# Mutations in a minibinder against a YkgJ family protein

The target is a YkgJ family cysteine cluster protein from Thermoproteaceae.

Target sequence: MGKFTCLHCDNCCFFEREEQGPLVFSDEVKRLRRLAKERGVELTFREIKVNGVTMYRWIILGYCPFYDKDNKLCTIHSVKPLACKMYPLLFNPRTGEVLVSKDCPWVEETVKNGGINLSDFPEEAKALHRVVIRLSKGSSNG

Starting binder: MTEEERQEVLEHLQMLYARINRMVASGEYTEREILDMAKERVFNTKYILMEDPRAYRAYRRVMRAQNVAEVKRRLGELIRILQ

All structures and effects on binding come from comparing computed predictions, and none is measured.

## Trial 1: glutamine in place of Glu5, aspartate in place of His12

In the starting binder, the first parent, Glu5 on helix 1 forms salt bridges with target Lys126 and Arg130. Binder His12 lies against target Ile133 and hydrogen-bonds to Ser136. Against the parent, predicted binding is roughly a tie. The binder shifts to a different pose where neither new residue holds a contact, so the tie need not mean the old contacts are dispensable. The parent stays.

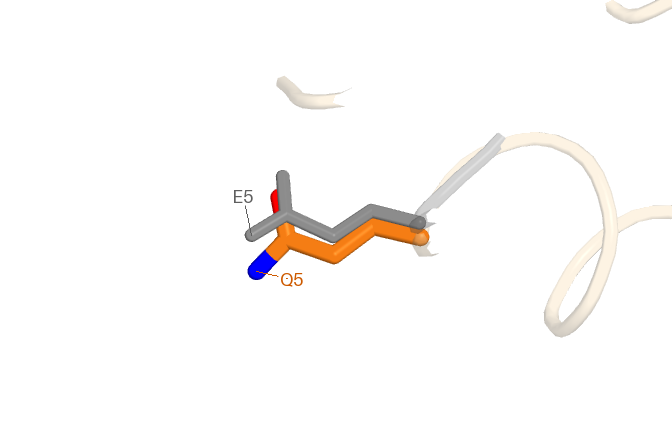
Glutamine (orange) in place of Glu5 (gray), with the old binder overlaid on the new pose and no target residue (blue elsewhere) near enough to draw. The close-ups each come from a single predicted structure, whose polar contacts are dashed; a bond that most other predictions lack is treated as absent in the text.

## Trial 2: aspartate in place of Glu8, phenylalanine in place of Val71

Binder Glu8, on helix 1, pairs with target Arg130 and rests against Arg134; Val71, on binder helix 4, has no lasting target contact. Taken together, the mutations appear to disfavor predicted binding. No reliable pose emerges. The shorter aspartate may reach the arginines poorly, but its effect is not isolated.

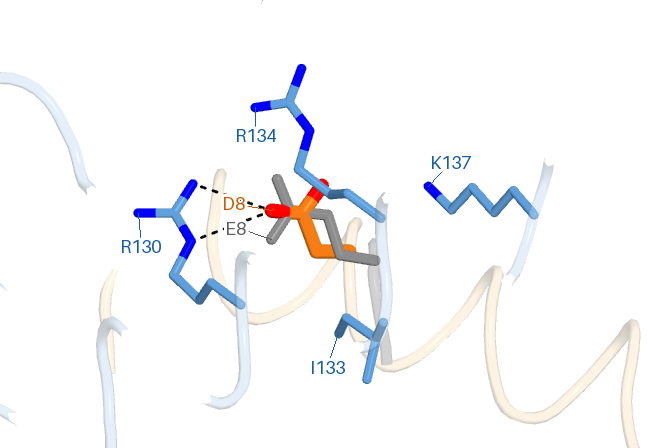
Aspartate in place of Glu8, with target Arg130, Ile133, Arg134 and Lys137.

## Trial 3: aspartate in place of Arg22

Binder Arg22, on helix 1, hydrogen-bonds to target Asn141. What is modeled here is a charge reversal, and it appears to impair binding. The binder's placement becomes uncertain, perhaps because of the shorter reach or the added negative charge.

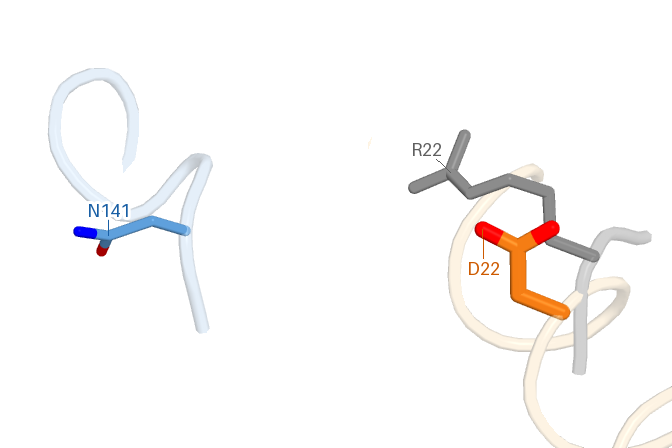
Aspartate in place of Arg22, with target Asn141.

## Trial 4: tyrosine in place of Phe43, aspartate in place of Glu51

On binder helix 2, Phe43 touches target Leu118, and Glu51 forms a salt bridge with target Lys126. In predicted binding, the advantage goes to the parent. The variant has no dependable pose. A hydroxyl may sit badly beside leucine, or the shorter acid may fit poorly.

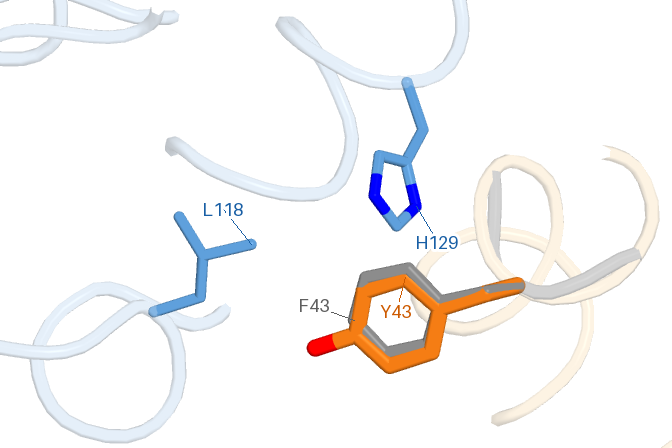
Tyrosine in place of Phe43, overlaid on the parent's pose, with target Leu118 and His129.

## Trial 5: aspartate in place of Glu8, phenylalanine in place of Arg19

Binder Glu8 pairs with target Arg130, while Arg19, farther along helix 1, hydrogen-bonds to the target backbone at Asn141 and Gly142. As a pair, the mutations are predicted to disfavor binding. The pose is unresolved. Phenylalanine cannot donate arginine's hydrogen bonds, and Asp8 recurs from an earlier setback, so either could be responsible.

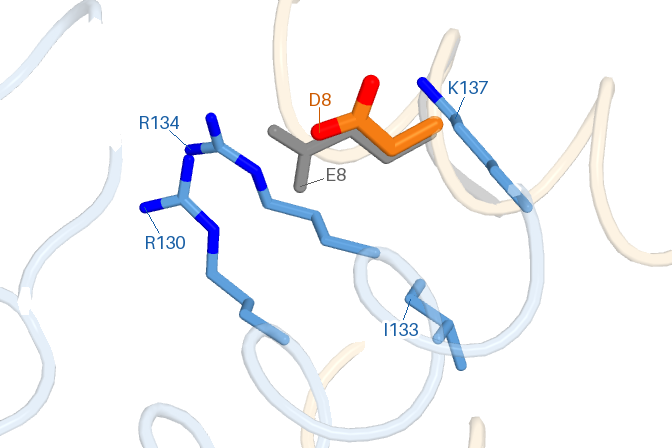
Aspartate in place of Glu8, overlaid on the parent's pose, with target Arg130 and Arg134.

## Trial 6: valine in place of Glu11, glutamate in place of Lys46

Glu11, on binder helix 1, forms a salt bridge with target Lys137; Lys46, on binder helix 2, only grazes target His129. The modeled pair appears to impair binding severely. No pose is firm enough to show why, though valine suits helices poorly and the charge reversal could also matter.

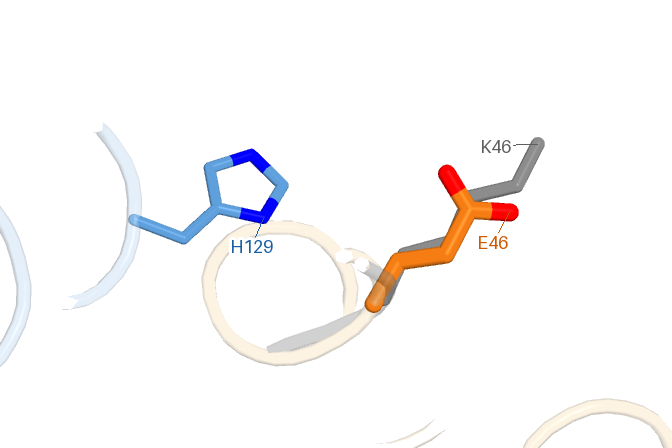
Glutamate in place of Lys46, overlaid on the parent's pose, with target His129.

## Trial 7: arginine in place of Glu5, proline in place of Arg22

Binder Glu5 pairs with target Lys126 and Arg130, and binder Arg22 reaches target Asn141. Between variant and parent, predicted binding favors the parent. The variant cannot be placed reliably. Arginine may be repelled by the basic patch, and proline may disrupt helix 1.

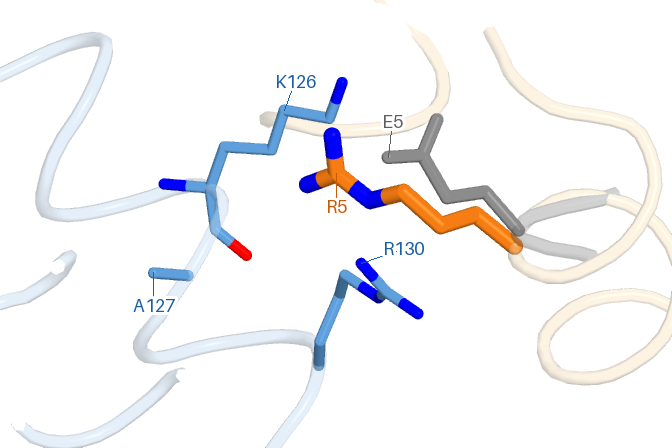
Arginine in place of Glu5, overlaid on the parent's pose, with target Lys126, Ala127 and Arg130.

## Trial 8: tyrosine in place of His12

Binder His12 touches target Ile133 and hydrogen-bonds to Ser136. Taken on its own, tyrosine appears to favor predicted binding strongly, and this variant becomes the parent. The new ring lies against both Ile133 and Ser136. Its broader surface probably covers this part of the target helix better, outweighing the loss of histidine's hydrogen bond and those from binder Arg19 and Arg41 to target Gly142.

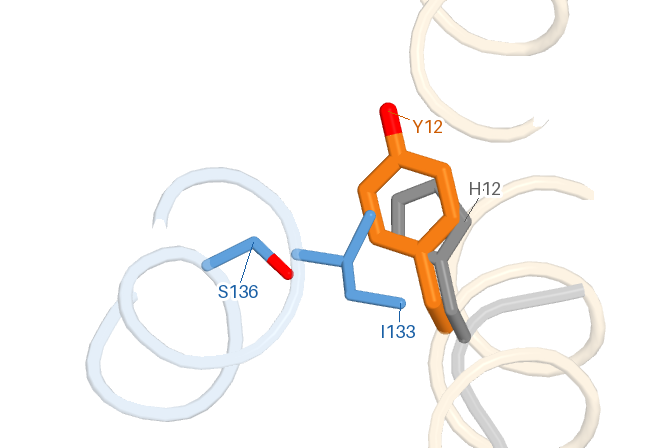
Tyrosine in place of His12, with target Ile133 and Ser136.

## Trial 9: glutamate in place of Ile48

Binder Ile48, on helix 2, nestles against target His129 and Arg130. What is modeled is an acid at this position, and it appears to impair binding greatly. The pose changes, leaving Glu48 without a stable partner. Despite the nearby arginine, this spot seems to call for nonpolar packing.

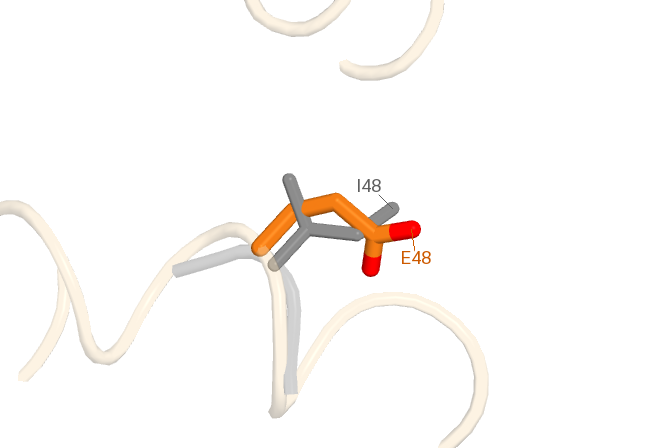
Glutamate in place of Ile48, with the old binder overlaid on the new pose and no target residue near enough to draw.

## Trial 10: threonine in place of Tyr47

Binder Tyr47, on helix 2, spans target Leu118, Ser119, Pro122, Ala125, Lys126 and His129, and hydrogen-bonds to the Ser119 backbone. In predicted binding, the parent has a large advantage. No convincing pose remains, probably because threonine is too small to fill the ring's space.

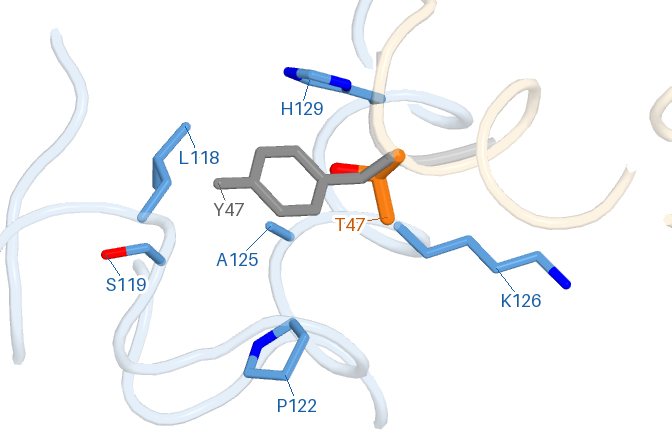
Threonine in place of Tyr47, overlaid on the parent's pose, with target Leu118, Ser119, Pro122 and His129.

## Trial 11: tyrosine in place of Glu4

Binder Glu4, on helix 1, forms a salt bridge with target Arg130 but sits near the target's similarly charged Asp27. By itself, tyrosine is predicted to disfavor binding sharply. The pose becomes uncertain, suggesting that the salt bridge is worth more than relief from repulsion, or that the ring fits badly.

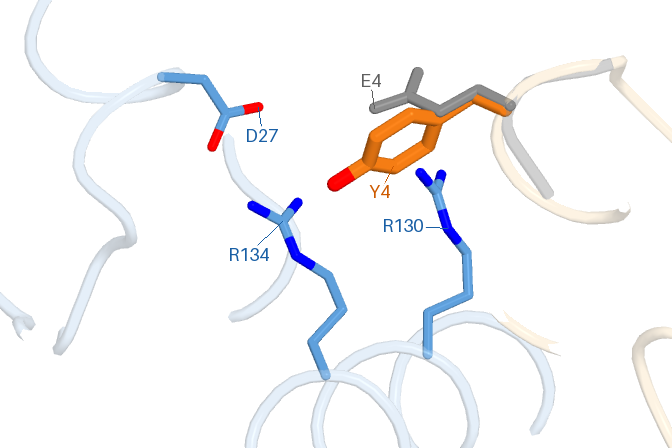
Tyrosine in place of Glu4, overlaid on the parent's pose, with target Asp27, Arg130 and Arg134.

## Trial 12: tyrosine in place of Glu8, tryptophan in place of Tyr47

In this parent, Glu8 pairs with target Arg130 and Arg134, and Tyr47 covers the patch around target Pro122. Modeled together, the larger residues appear to impair binding severely. There is no trustworthy pose. Lost charge pairing, crowding by tryptophan or both could explain this.

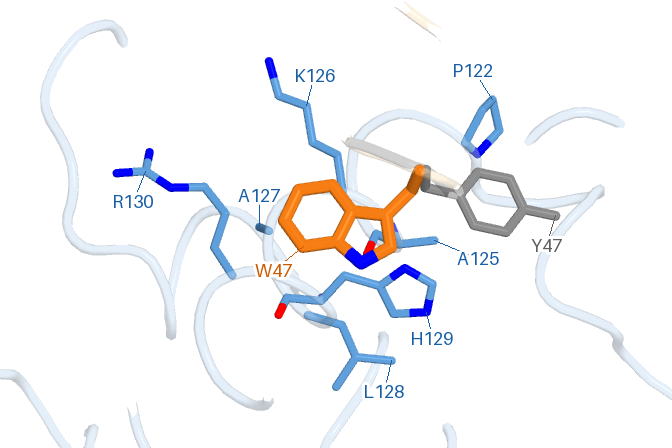
Tryptophan in place of Tyr47, overlaid on the parent's pose, with target Pro122, Ala125, Lys126 and His129.

## Trial 13: serine in place of Thr2, serine in place of Ala65

Thr2 and Ala65 lie in binder loops, with no persistent target contact. Against the parent, the predicted binding advantage goes to the variant, and both mutations carry forward. Neither serine engages the target. Binder Arg19 regains its hydrogen bond to target Gly142, but the contacts do not establish a cause.

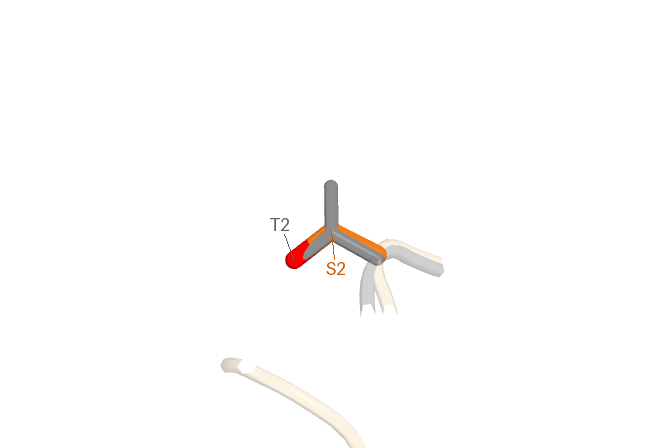
Serine in place of Thr2, with no target residue near enough to draw.

## Trial 14: glutamate in place of Arg60, phenylalanine in place of Val71

Binder Arg60, on helix 3, and Val71, on helix 4, make no sustained target contact. Taken together, the mutations appear to favor predicted binding, and both join the parent. Neither new residue engages the target, and binder Arg19 loses its bond to target Gly142 again, so the contacts leave the gain unexplained. The presence of Phe71 here makes Asp8 the likelier culprit in trial 2.

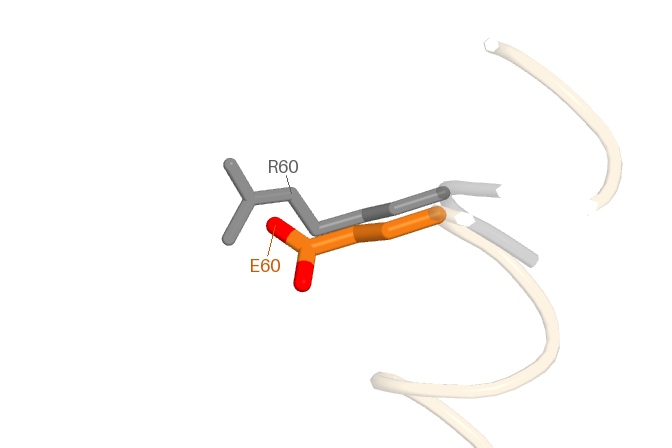
Glutamate in place of Arg60, with no target residue near enough to draw.

## Trial 15: histidine in place of Arg19, arginine in place of Ile48

Binder Arg19 hydrogen-bonds to the backbone of target Asn141, and binder Ile48 sits against target His129 and Arg130. The modeled combination appears to impair binding greatly. Its pose is undetermined. A positive charge beside target Arg130 is a plausible cause, as is histidine's shorter reach.

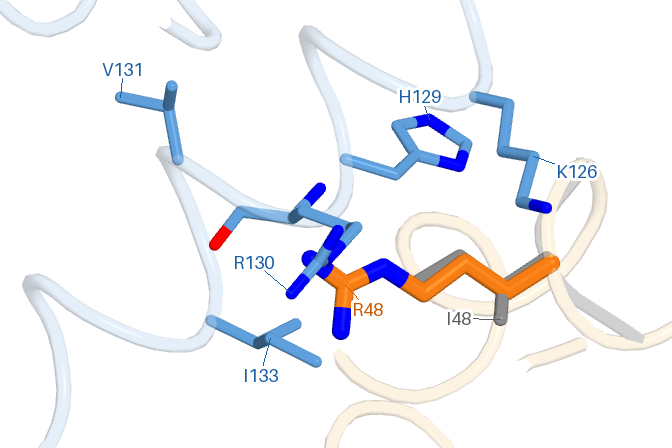
Arginine in place of Ile48, overlaid on the parent's pose, with target His129, Arg130 and Ile133.

## Trial 16: tyrosine in place of Ile48, glutamine in place of Glu51

Binder Ile48 meets target His129 and Arg130, while binder Glu51 pairs with target Lys126. The parent leads by a wide margin in predicted binding. The variant finds no clear pose. Tyrosine may be too bulky at position 48, although glutamine's share is unknown.

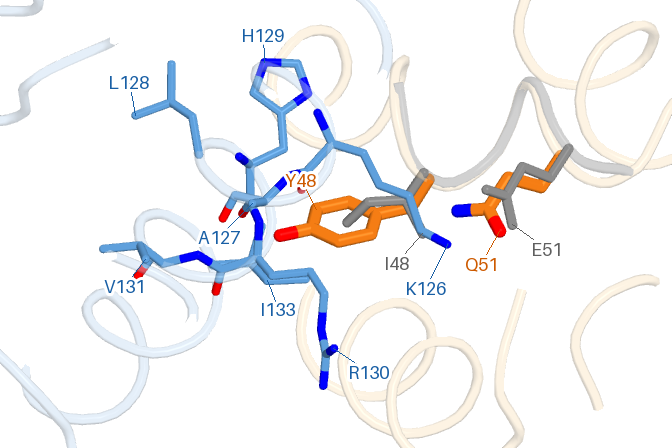
Tyrosine in place of Ile48 and glutamine in place of Glu51, overlaid on the parent's pose, with target Lys126, His129 and Arg130.

## Trial 17: lysine in place of Arg41, arginine in place of Glu51

On binder helix 2, Arg41 now only brushes target Asn141 and Gly142, and Glu51 pairs with target Lys126. Together, the mutations appear about neutral for predicted binding, and the parent stays. Lys41 holds no contact. Arg51 still rests against target Lys126 and forms a salt bridge with target Glu123, which may offset the repulsion from lysine.

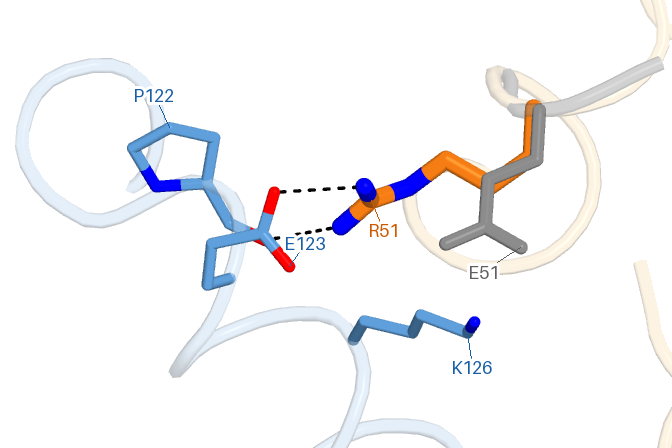
Arginine in place of Glu51, with target Pro122, Glu123 and Lys126.

## Trial 18: alanine in place of Glu11, lysine in place of Arg41

Binder Glu11 pairs with target Lys137, and binder Arg41 skims target Asn141 and Gly142. The modeled pair appears to leave binding essentially unaffected and is not kept. Neither replacement maintains a target contact. The salt bridge therefore seems dispensable, and its loss alone is unlikely to explain trial 6.

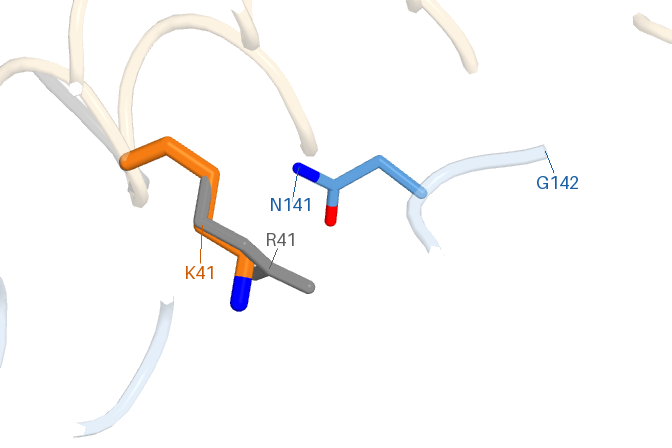
Lysine in place of Arg41, with target Asn141 and Gly142.

## The resulting design and the target's preferences

The best design comes from trial 14 and carries Ser2, Tyr12, Glu60, Ser65 and Phe71. It has a confidently modeled interface and is predicted to bind far better than the start.

Final binder: MSEEERQEVLEYLQMLYARINRMVASGEYTEREILDMAKERVFNTKYILMEDPRAYRAYERVMRSQNVAEFKRRLGELIRILQ

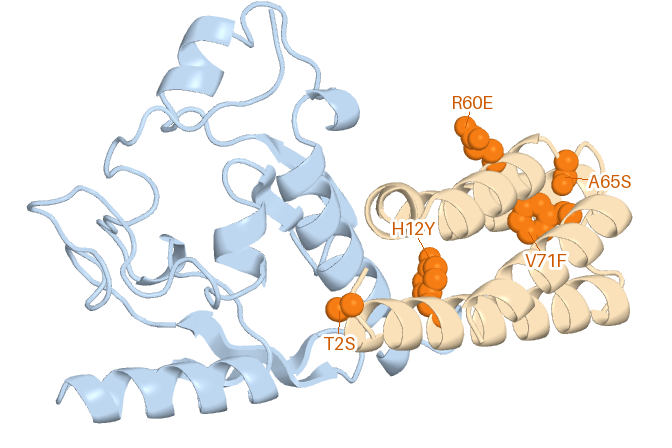
The final complex, with the target pale blue, the binder pale orange and the mutated side chains as orange spheres.

The predictions favor a binder whose first two helices cover the target from Leu118 to Asn141. On helix 2, they favor tyrosine at 47 and a compact nonpolar residue, isoleucine, at 48, supported by Phe43 and Asn44 around target His129. On helix 1, they favor tyrosine at 12, against target Ile133 and Ser136, the only gain traced to a single mutation. Glutamates at 4, 5 and 8 complement target Lys126, Arg130 and Arg134, with the clearest evidence for Glu4. Binder Arg19 is worth keeping for its contact with target Asn141, though it is never changed alone.

Binder positions 11, 41 and 51 appear more forgiving, accepting alanine, lysine and arginine respectively in paired mutations. The predictions argue against shrinking Tyr47, putting a charge at 48, trading Glu4 for an aromatic ring or placing aspartate at 22. Less directly, they also discourage bulkier rings at 47 or 48, shortening Glu8 and introducing proline into helix 1.